# Reading the interface of a minibinder with a Bacteroidota secreted protein

The target is a secreted protein from Bacteroidota, or possibly one domain of it: MKKILLVCSLLCSILIFGQEKSGAKQFWENLQKQCGKSFEGEVKEGAANDTFRDKKLIMHIRNCDENTIRIPFFVGEDKSRTWVLSYKNDRIQLKHDHRHEDGSEDKVTQYGGTTSNSGSSTLQFFPADQQTCDLIPNAAANVWWITLDETSFTYNLRRIGSDRLFTVKFDITKTVPTPSAPWGWKD

The starting binder is a 90-residue minibinder: GKKGKKKFSEEEKEKLLKEFKRKAEKYKEDFKEDYAYSGSDEEEIEEELEEFEELVEEYYEEFKEAVEGNNERKAKDIMREFKRRFSGIF

A model of the two together, with the target as the first chain:
């Protein structure tokens, strides 16, 4: 009786802890739940940047595999940008895929970073990696972060030690029509 | 399409090249500001600025070639890449 109760208690405790998900895993699964949807965004910081000023901004969570989520980010008619998120070993990697209009790769592409810890269910940080620094001048001080809660998704970029900050916020409570595929899209 | 290329007037070509140079000058000033905050000394900044200017000149020559050749798509692609590499927000 007592030994069976102790074993059952230990097994229940193991099952409870074994079901507890890390911040990174919970973030990943919450993002996967939004797969297929498109949302309209608004620049919250960095509106003076002419790339994004007065542009209609749409994200589309277009492709979701077990360990990869691909999110086109449409900036008006500019369909060059896809956020590529990868999940591995309780870490998330962010890469930026950039295409020319004809679908060929941009020279400045596949940059980003990997989270250094599991973050939280609502927040992940990506310091610029060495590949990014090799590709983009003075990028060692750049960091991205992504937030995700019940109402919004934000994409953020800052260069530490400067006042350069870019934030776009997407309302995920309201879907919008999906634009045509980003340039160079292959399933 | 190759047949969808816009033919730029001489006025449009001049405006596009001036706009590129205006952005290049802005990015040069941003670059200097970033290095001032990094604690780099003046000699390090000057060396990095020479490399910056060489790369910017390569982009300008490609952009100019595309504009003078009436290749609007390529000109837009080059400008987009140029902004991505140098704007500090990419």

All structures and binding effects described here are computed, not measured in a laboratory.

The site mixes charged loops with strands bearing aromatic and basic side chains. From binder helix 1, Lys23 pairs with target Asp50, and Asp34 with target Arg159 and Arg164. Helix 2 offers Glu62 to target Lys107. Helix 3 lies along the target loop running from His100 to Val108, and ends in a short tail that meets hydrophobic target residues.

Each mutant is made from the template, the best design so far. Swaps are always in the binder, and target residues are labelled as such.

## Mutant 1

Introduced into helix 3, Glu81 to Lys and Arg84 to Lys give a predicted affinity that is severely compromised. In the template, Glu81 hydrogen-bonds to the backbone of target Lys107, while Arg84 forms a salt bridge with target Asp106 and a hydrogen bond with target His98. Lysine reverses the first residue's charge and lacks the second's broad guanidinium group. Either could matter, but the mutant cannot be placed reliably on the target, so its contacts are unknown.

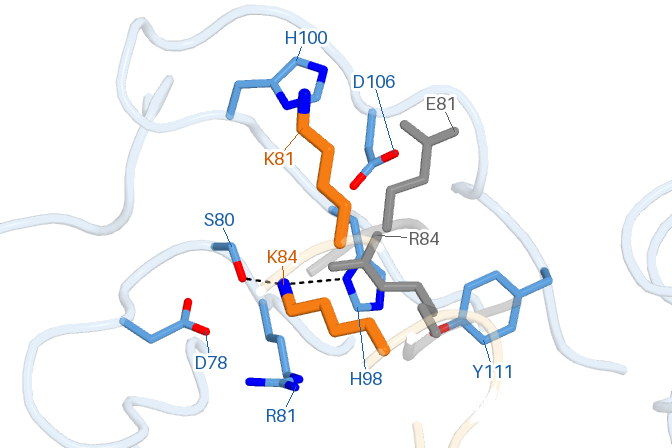
Arg84 to Lys and Glu81 to Lys, with old side chains gray, new ones orange, and target residues, including His98, His100 and Asp106, blue. Throughout, dashed lines are the polar contacts of just the one model drawn; some don't hold up in repeat predictions, and the text doesn't count them.

## Mutant 2

For Phe31 to Trp, Lys76 to Arg, Ile89 to Gln and Phe90 to Val, the predicted effect on binding is favorable. The tail rearranges. Ile89 lay against target Leu157 and Phe166, and Phe90 against target Tyr111 and Ile136. Now Gln89 takes over the latter surface and hydrogen-bonds to target Asn142 and Arg159, while Val90 settles among target Phe52, Tyr155 and Phe166.

This plausibly suits both side chains, giving the amide polar partners and the valine aromatic ones. Arg76 also adds a salt bridge from helix 3 to target Glu101, so the tail cannot take sole credit. Position 31 only grazes the target, before and after. All four swaps enter the template.

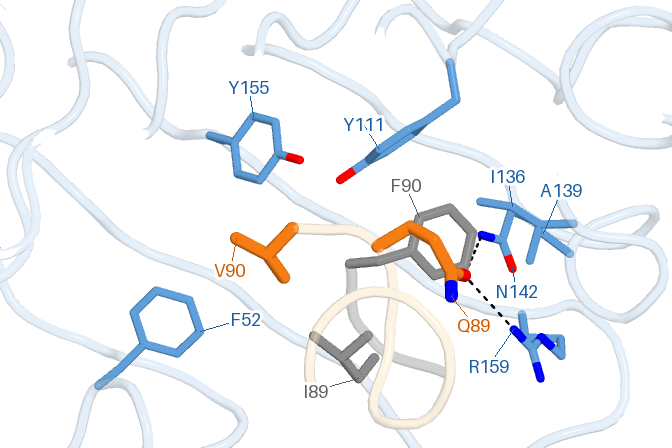
Phe90 to Val and Ile89 to Gln, with target Phe52, Tyr111, Asn142 and Tyr155.

## Mutant 3

Glu62 to Lys, Arg73 to Gln, Arg76 to Gln and Arg84 to Gln, when placed in the template, shift predicted binding unfavorably. Position 62 now confronts target Lys107 with a like charge, and helix 3 loses its salt bridges to target Glu101 and Asp106. Gln84 finds hydrogen bonds to target Arg81 and Tyr111, but these apparently cannot offset the lost charge pairing.

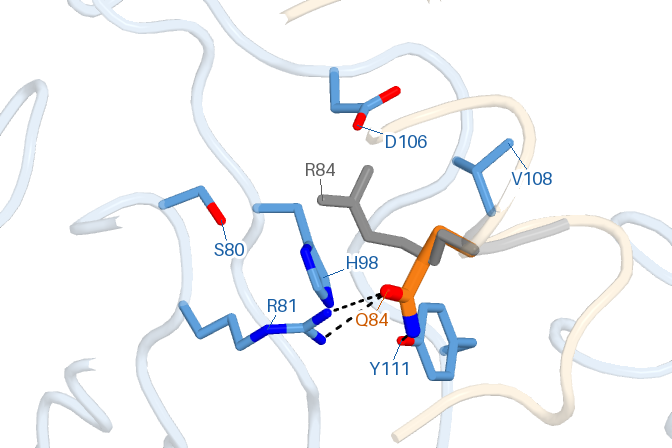
Arg84 to Gln, with target Arg81, His98, Asp106 and Tyr111.

## Mutant 4

With Asp30 to Tyr and Arg80 to Glu in the binder, computed affinity is compromised. On helix 1, Tyr30 rests against target Arg164 as the aspartate did. On helix 3, Glu80 trades a salt bridge with target Glu101 and packing against target Trp183 for a hydrogen bond to target Thr51. Reversing a charge beside an acidic partner seems the likelier cost.

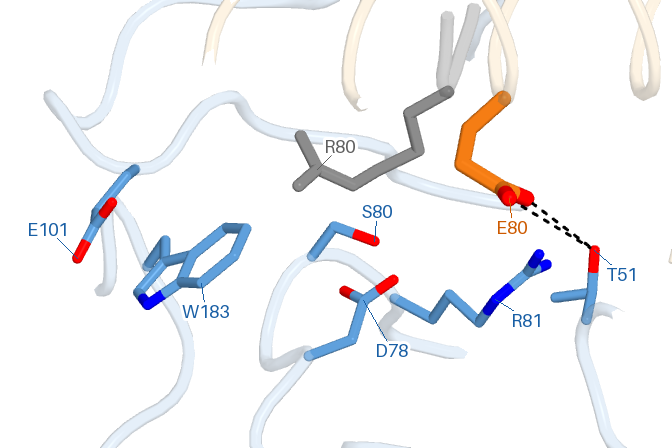
Arg80 to Glu, with target Thr51, Glu101 and Trp183.

## Mutant 5

The modelled effect of Arg80 to Lys with Glu81 to Ile is strongly unfavorable for binding. No dependable complex emerges, leaving only the old contacts to reason from. Lysine keeps the charge but may not reproduce arginine's fit against target Trp183, and isoleucine puts a hydrophobic group where Glu81 met the charged target residues Asp106 and Lys107.

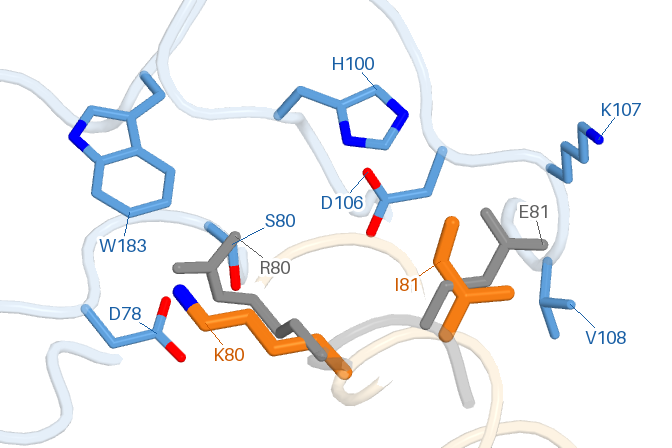
Glu81 to Ile and Arg80 to Lys, with target Asp106, Lys107 and Trp183.

## Mutant 6

Placed in the template, Asp34 to Gln and Glu81 to Arg shift predicted binding sharply for the worse. The binder's position is again uncertain. Gln34 lacks the charge that paired with target Arg159 and Arg164. An arginine at position 81 might seem a good partner for target Asp106, but target Lys107 is also adjacent, so a single neighbor is a poor guide to the charge required.

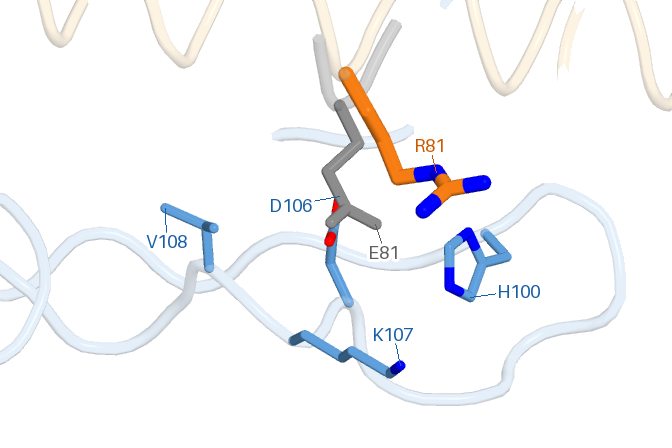
Glu81 to Arg, with target His100, Asp106, Lys107 and Val108.

## Mutant 7

Introducing Lys23 to Arg, Asp34 to Glu, Asp77 to Glu and Gln89 to Glu lowers the expected affinity. The first three swaps preserve charge and their main partners, although position 77 loses its hydrogen bond to the backbone of target Glu101. Glu89 leaves target Tyr111, Ile136 and Asn142 for a salt bridge with target Arg81, and Val90 comes away from target Phe52. The new ion pair may be drawing the tail out of a better seat.

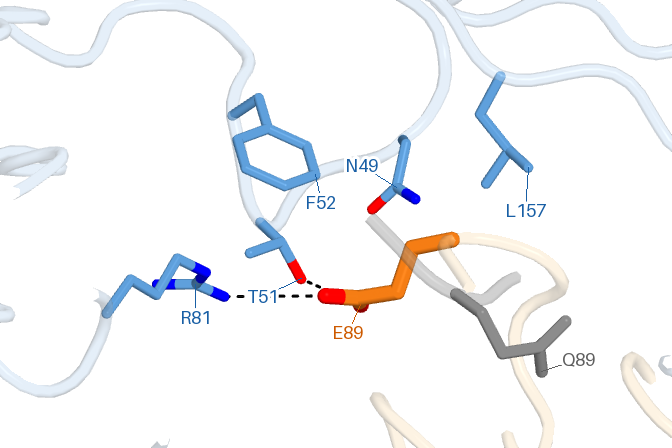
Gln89 to Glu, with the old binder overlaid on the new pose beside target Thr51, Phe52 and Arg81.

## Mutant 8

For Asp30 to Glu, Gly69 to Asn, Asp77 to Asn and Phe82 to Met, the computed effect on binding is unfavorable. Glu30 stays against target Arg164, and Asn77 against target His100, though without the backbone bond to target Glu101. The contacts explain little here. Positions 69 and 82 make no lasting contact with the target in either form, so any cost there might arise within the binder's own fold.

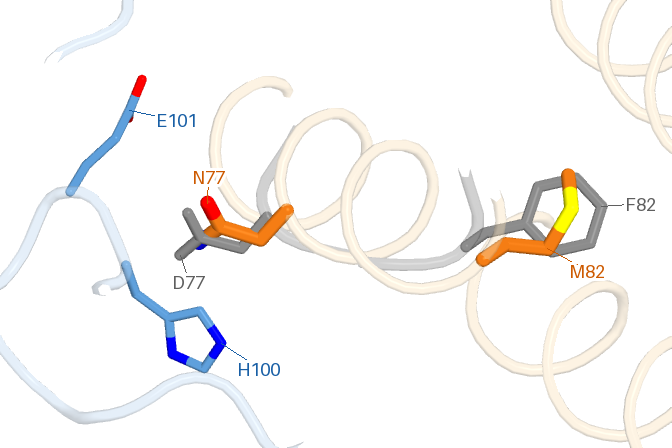
Asp77 to Asn and Phe82 to Met, with target His100 and Glu101.

## Mutant 9

Asp34 to Gln, Tyr37 to Trp, Glu62 to Ile and Asp77 to Asn together shift modelled binding very unfavorably. Gln34 still touches target Arg159, but its salt bridges are gone, and Ile62 abandons target Lys107. Trp37 and Asn77 keep their packing against target Gly161 and His100 respectively, while Arg80 loses its bridge to target Glu101. Stripping away so much charge pairing probably explains the large drop.

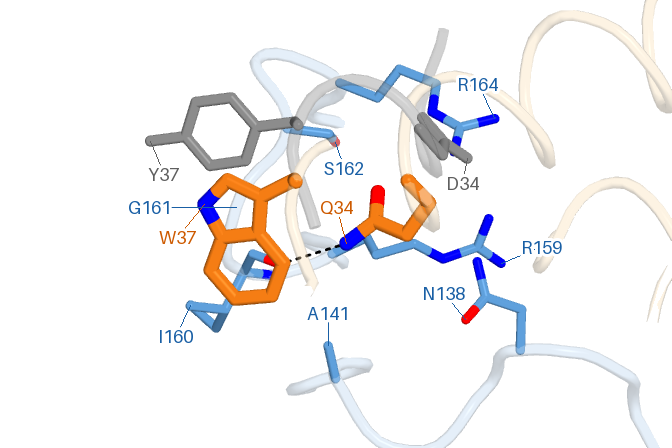
Asp34 to Gln and Tyr37 to Trp, with target Arg159, Gly161 and Arg164.

## Mutant 10

Introduced together, Asp77 to Asn and Gln89 to Asn give a weaker predicted affinity. Asn89 retains the hydrogen bonds to target Asn142 and Arg159, but loses contact with target Ala139 and the backbone bond to target Trp144. A shorter amide may have to pull the main chain along to reach the same partners. Asn77 again gives up its bond to target Glu101, so the cause is not isolated.

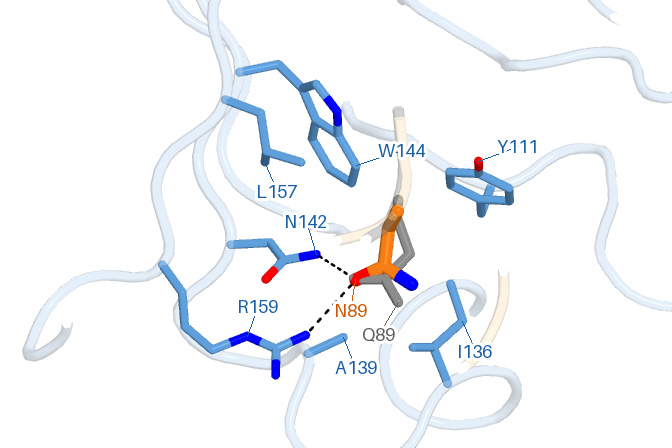
Gln89 to Asn, with target Ala139, Asn142, Trp144 and Arg159.

## Mutant 11

The predicted effect of Arg85 to Gln with Gly88 to Glu is favorable for binding. In the tail, Gly88 only brushed target Leu157, whereas Glu88 hydrogen-bonds to target Asn49 and Thr51. On helix 3, Gln85 keeps the packing against target Val108 and adds a hydrogen bond to the backbone of target Leu135.

Nearby, Glu81 gains a hydrogen bond to target His100, and Val90 reaches target Phe73. The added polar contacts may steady this whole end of the binder. Both swaps join the template.

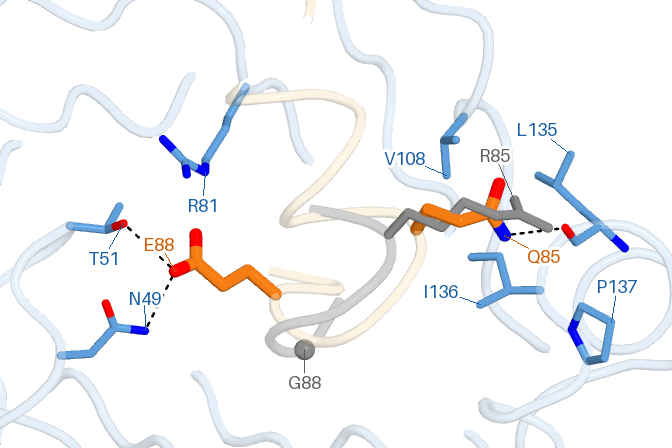
Arg85 to Gln and Gly88 to Glu, with target Asn49, Thr51, Val108 and Leu135.

## Mutant 12

Lys3 to Arg, Arg80 to Ser, Lys83 to Arg and Glu88 to Ile, when placed in the new template, shift computed binding unfavorably. Serine no longer reaches target Glu101 or Trp183, and positions 83 and 88 both stop hydrogen-bonding to target Thr51. Ile88 turns to target Phe166, a hydrophobic contact that seems insufficient compensation. Position 3 remains outside the interface.

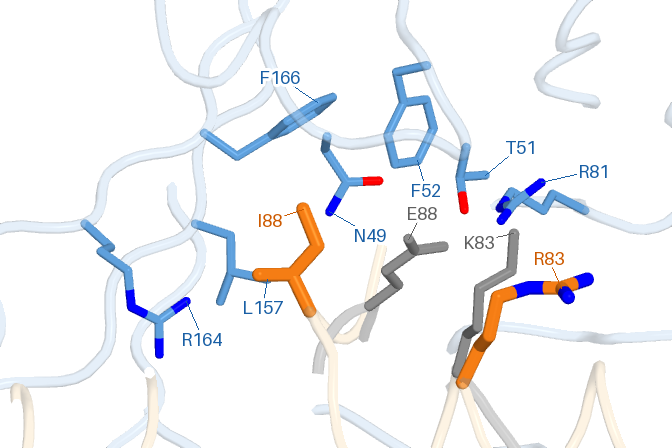
Glu88 to Ile and Lys83 to Arg, with target Asn49, Thr51 and Phe166.

## Mutant 13

With Tyr37 to Arg and Asp77 to Asn, predicted affinity is roughly conserved, and the template is unchanged. On helix 1, Arg37 exchanges packing against target Gly161 for a salt bridge with target Asp163. Asn77 loses the backbone bond to target Glu101 but also relieves a like-charge encounter with it, and Arg73 now pairs with that glutamate. This hints that the accompanying swaps mattered more than Asn77 in mutants 8 to 10, although Arg37 could be masking a cost.

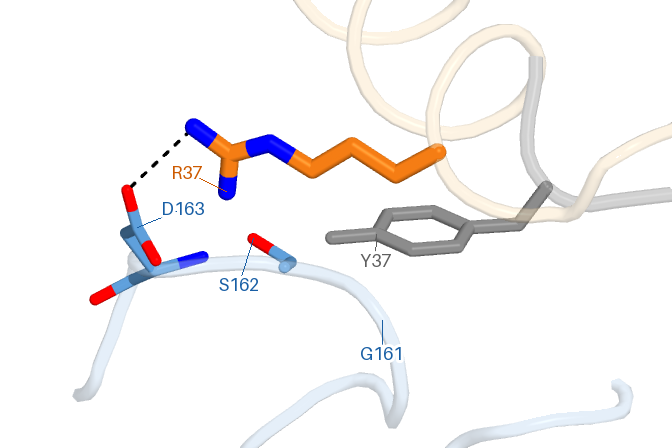
Tyr37 to Arg, with target Gly161, Ser162 and Asp163.

## Mutant 14

For Glu33 to Phe, Arg80 to Leu, Lys83 to Glu and Val90 to Ala, the expected effect on binding is strongly unfavorable. Phe33 cannot keep the salt bridge from helix 1 to target Arg164. Leu80 lets go of target Glu101 and Trp183, and Glu83 of target Thr51. Ala90 stays in the aromatic pocket but no longer reaches target Phe73. Losses spread across the interface probably add up.

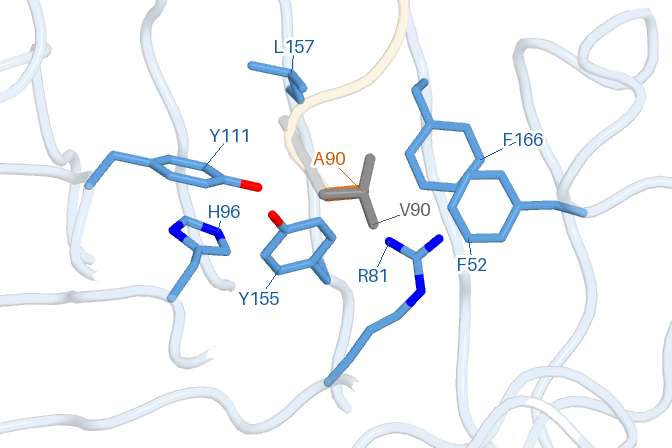
Val90 to Ala, with target Phe52, Tyr155 and Phe166.

## Mutant 15

Placed in the template, Glu33 to Ala, Tyr59 to His, Glu88 to Leu and Val90 to Glu shift predicted binding steeply downward. Glu90 leaves the aromatic pocket and pairs with target Arg81, consistent with the cost of burying a charge. Leu88 forsakes target Asn49 and Thr51 for the surface around target Leu157. Ala33 loses the bridge to target Arg164, while position 59 on helix 2 had little contact to lose.

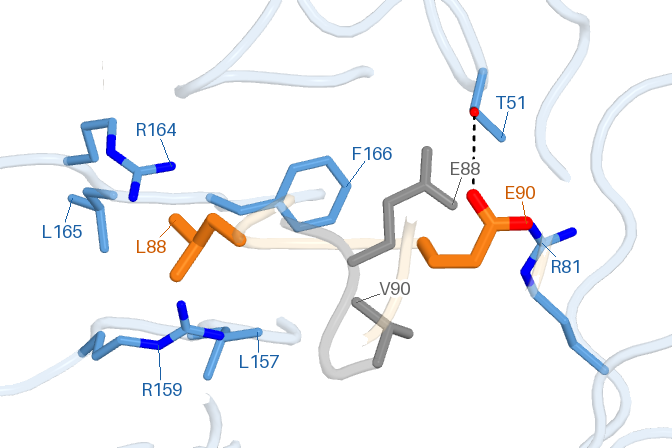
Val90 to Glu and Glu88 to Leu, with the old binder overlaid on the new pose beside target Thr51, Arg81 and Leu157.

## Mutant 16

Introducing Asp30 to Glu and Tyr37 to Arg gives about the same modelled affinity, so neither is kept. Glu30 still lies against target Arg164 but loses the salt bridge, while Arg37 adds a hydrogen bond to the backbone of target Gly161. Either these positions are tolerant or the changes cancel.

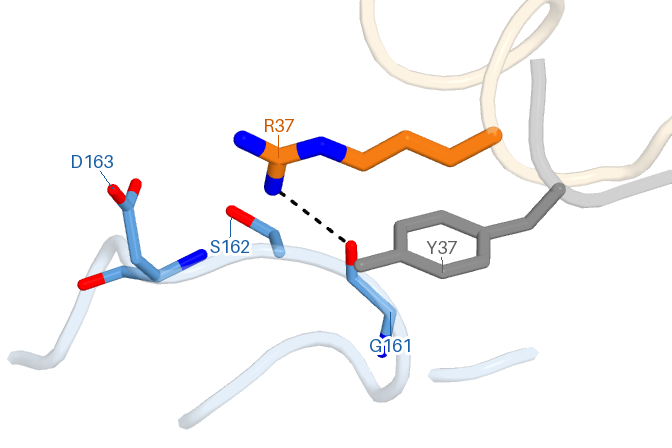
Tyr37 to Arg beside target Gly161, Ser162 and Asp163.

## Mutant 17

The computed effect of Arg80 to Met with Glu88 to Ser is unfavorable for binding. Methionine is long but uncharged, and keeps neither the bridge to target Glu101 nor the contact with target Trp183. Serine is polar but seems too short to sustain the hydrogen bonds to target Asn49 and Thr51. The template stands.

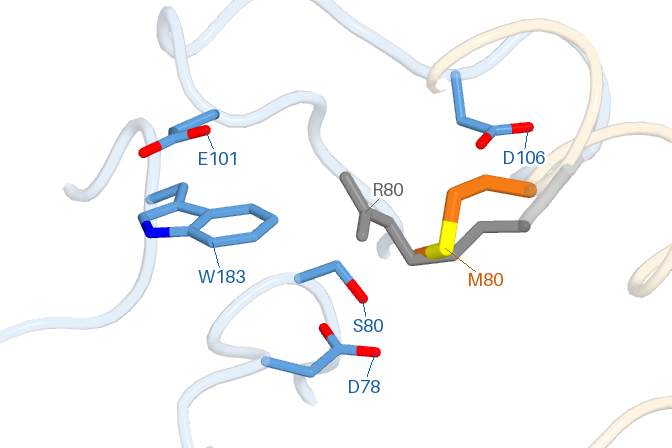
Arg80 to Met, with target Asp78, Glu101 and Trp183.

## What this target wants from a binder

The best design by predicted binding is mutant 11, carrying Trp31, Arg76, Gln85, Glu88, Gln89 and Val90: GKKGKKKFSEEEKEKLLKEFKRKAEKYKEDWKEDYAYSGSDEEEIEEELEEFEELVEEYYEEFKEAVEGNNERKARDIMREFKRQFSEQV

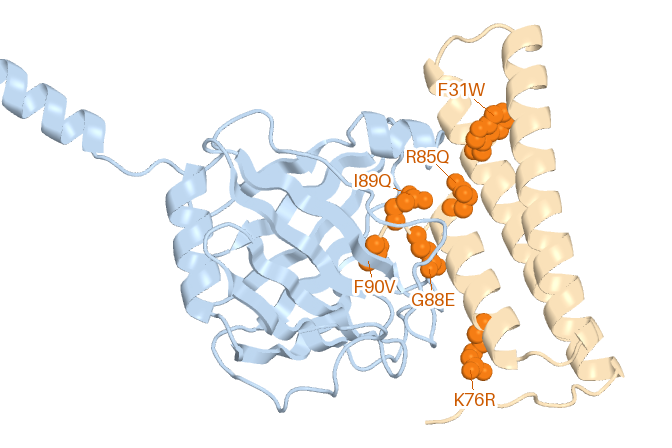
The final complex, with the target pale blue, the binder pale orange, and side chains that differ from the start as orange spheres.

Because every mutant combines swaps, preferences at single positions are inferences. In the tail, the predictions favor glutamate at 88 to reach target Asn49 and Thr51, a neutral glutamine at 89 beside target Asn142, and a compact hydrophobic valine at 90 in the aromatic pocket.

On helix 3, they favor arginines at 76, 80 and 84 facing target Glu101 and Asp106, with Glu81, Lys83 and Gln85 supplying hydrogen bonds. On the other helices, they favor acids at 33 and 34 opposite the basic patch of target Arg159 and Arg164, and at 62 opposite target Lys107. Positions 30, 37 and 77 appear more forgiving.

The predictions argue against replacing Arg80 or Glu81, removing several salt bridges at once, or making position 88 hydrophobic. They also disfavor acids at 89 and 90, where a new salt bridge comes with the loss of the side chain's original seat.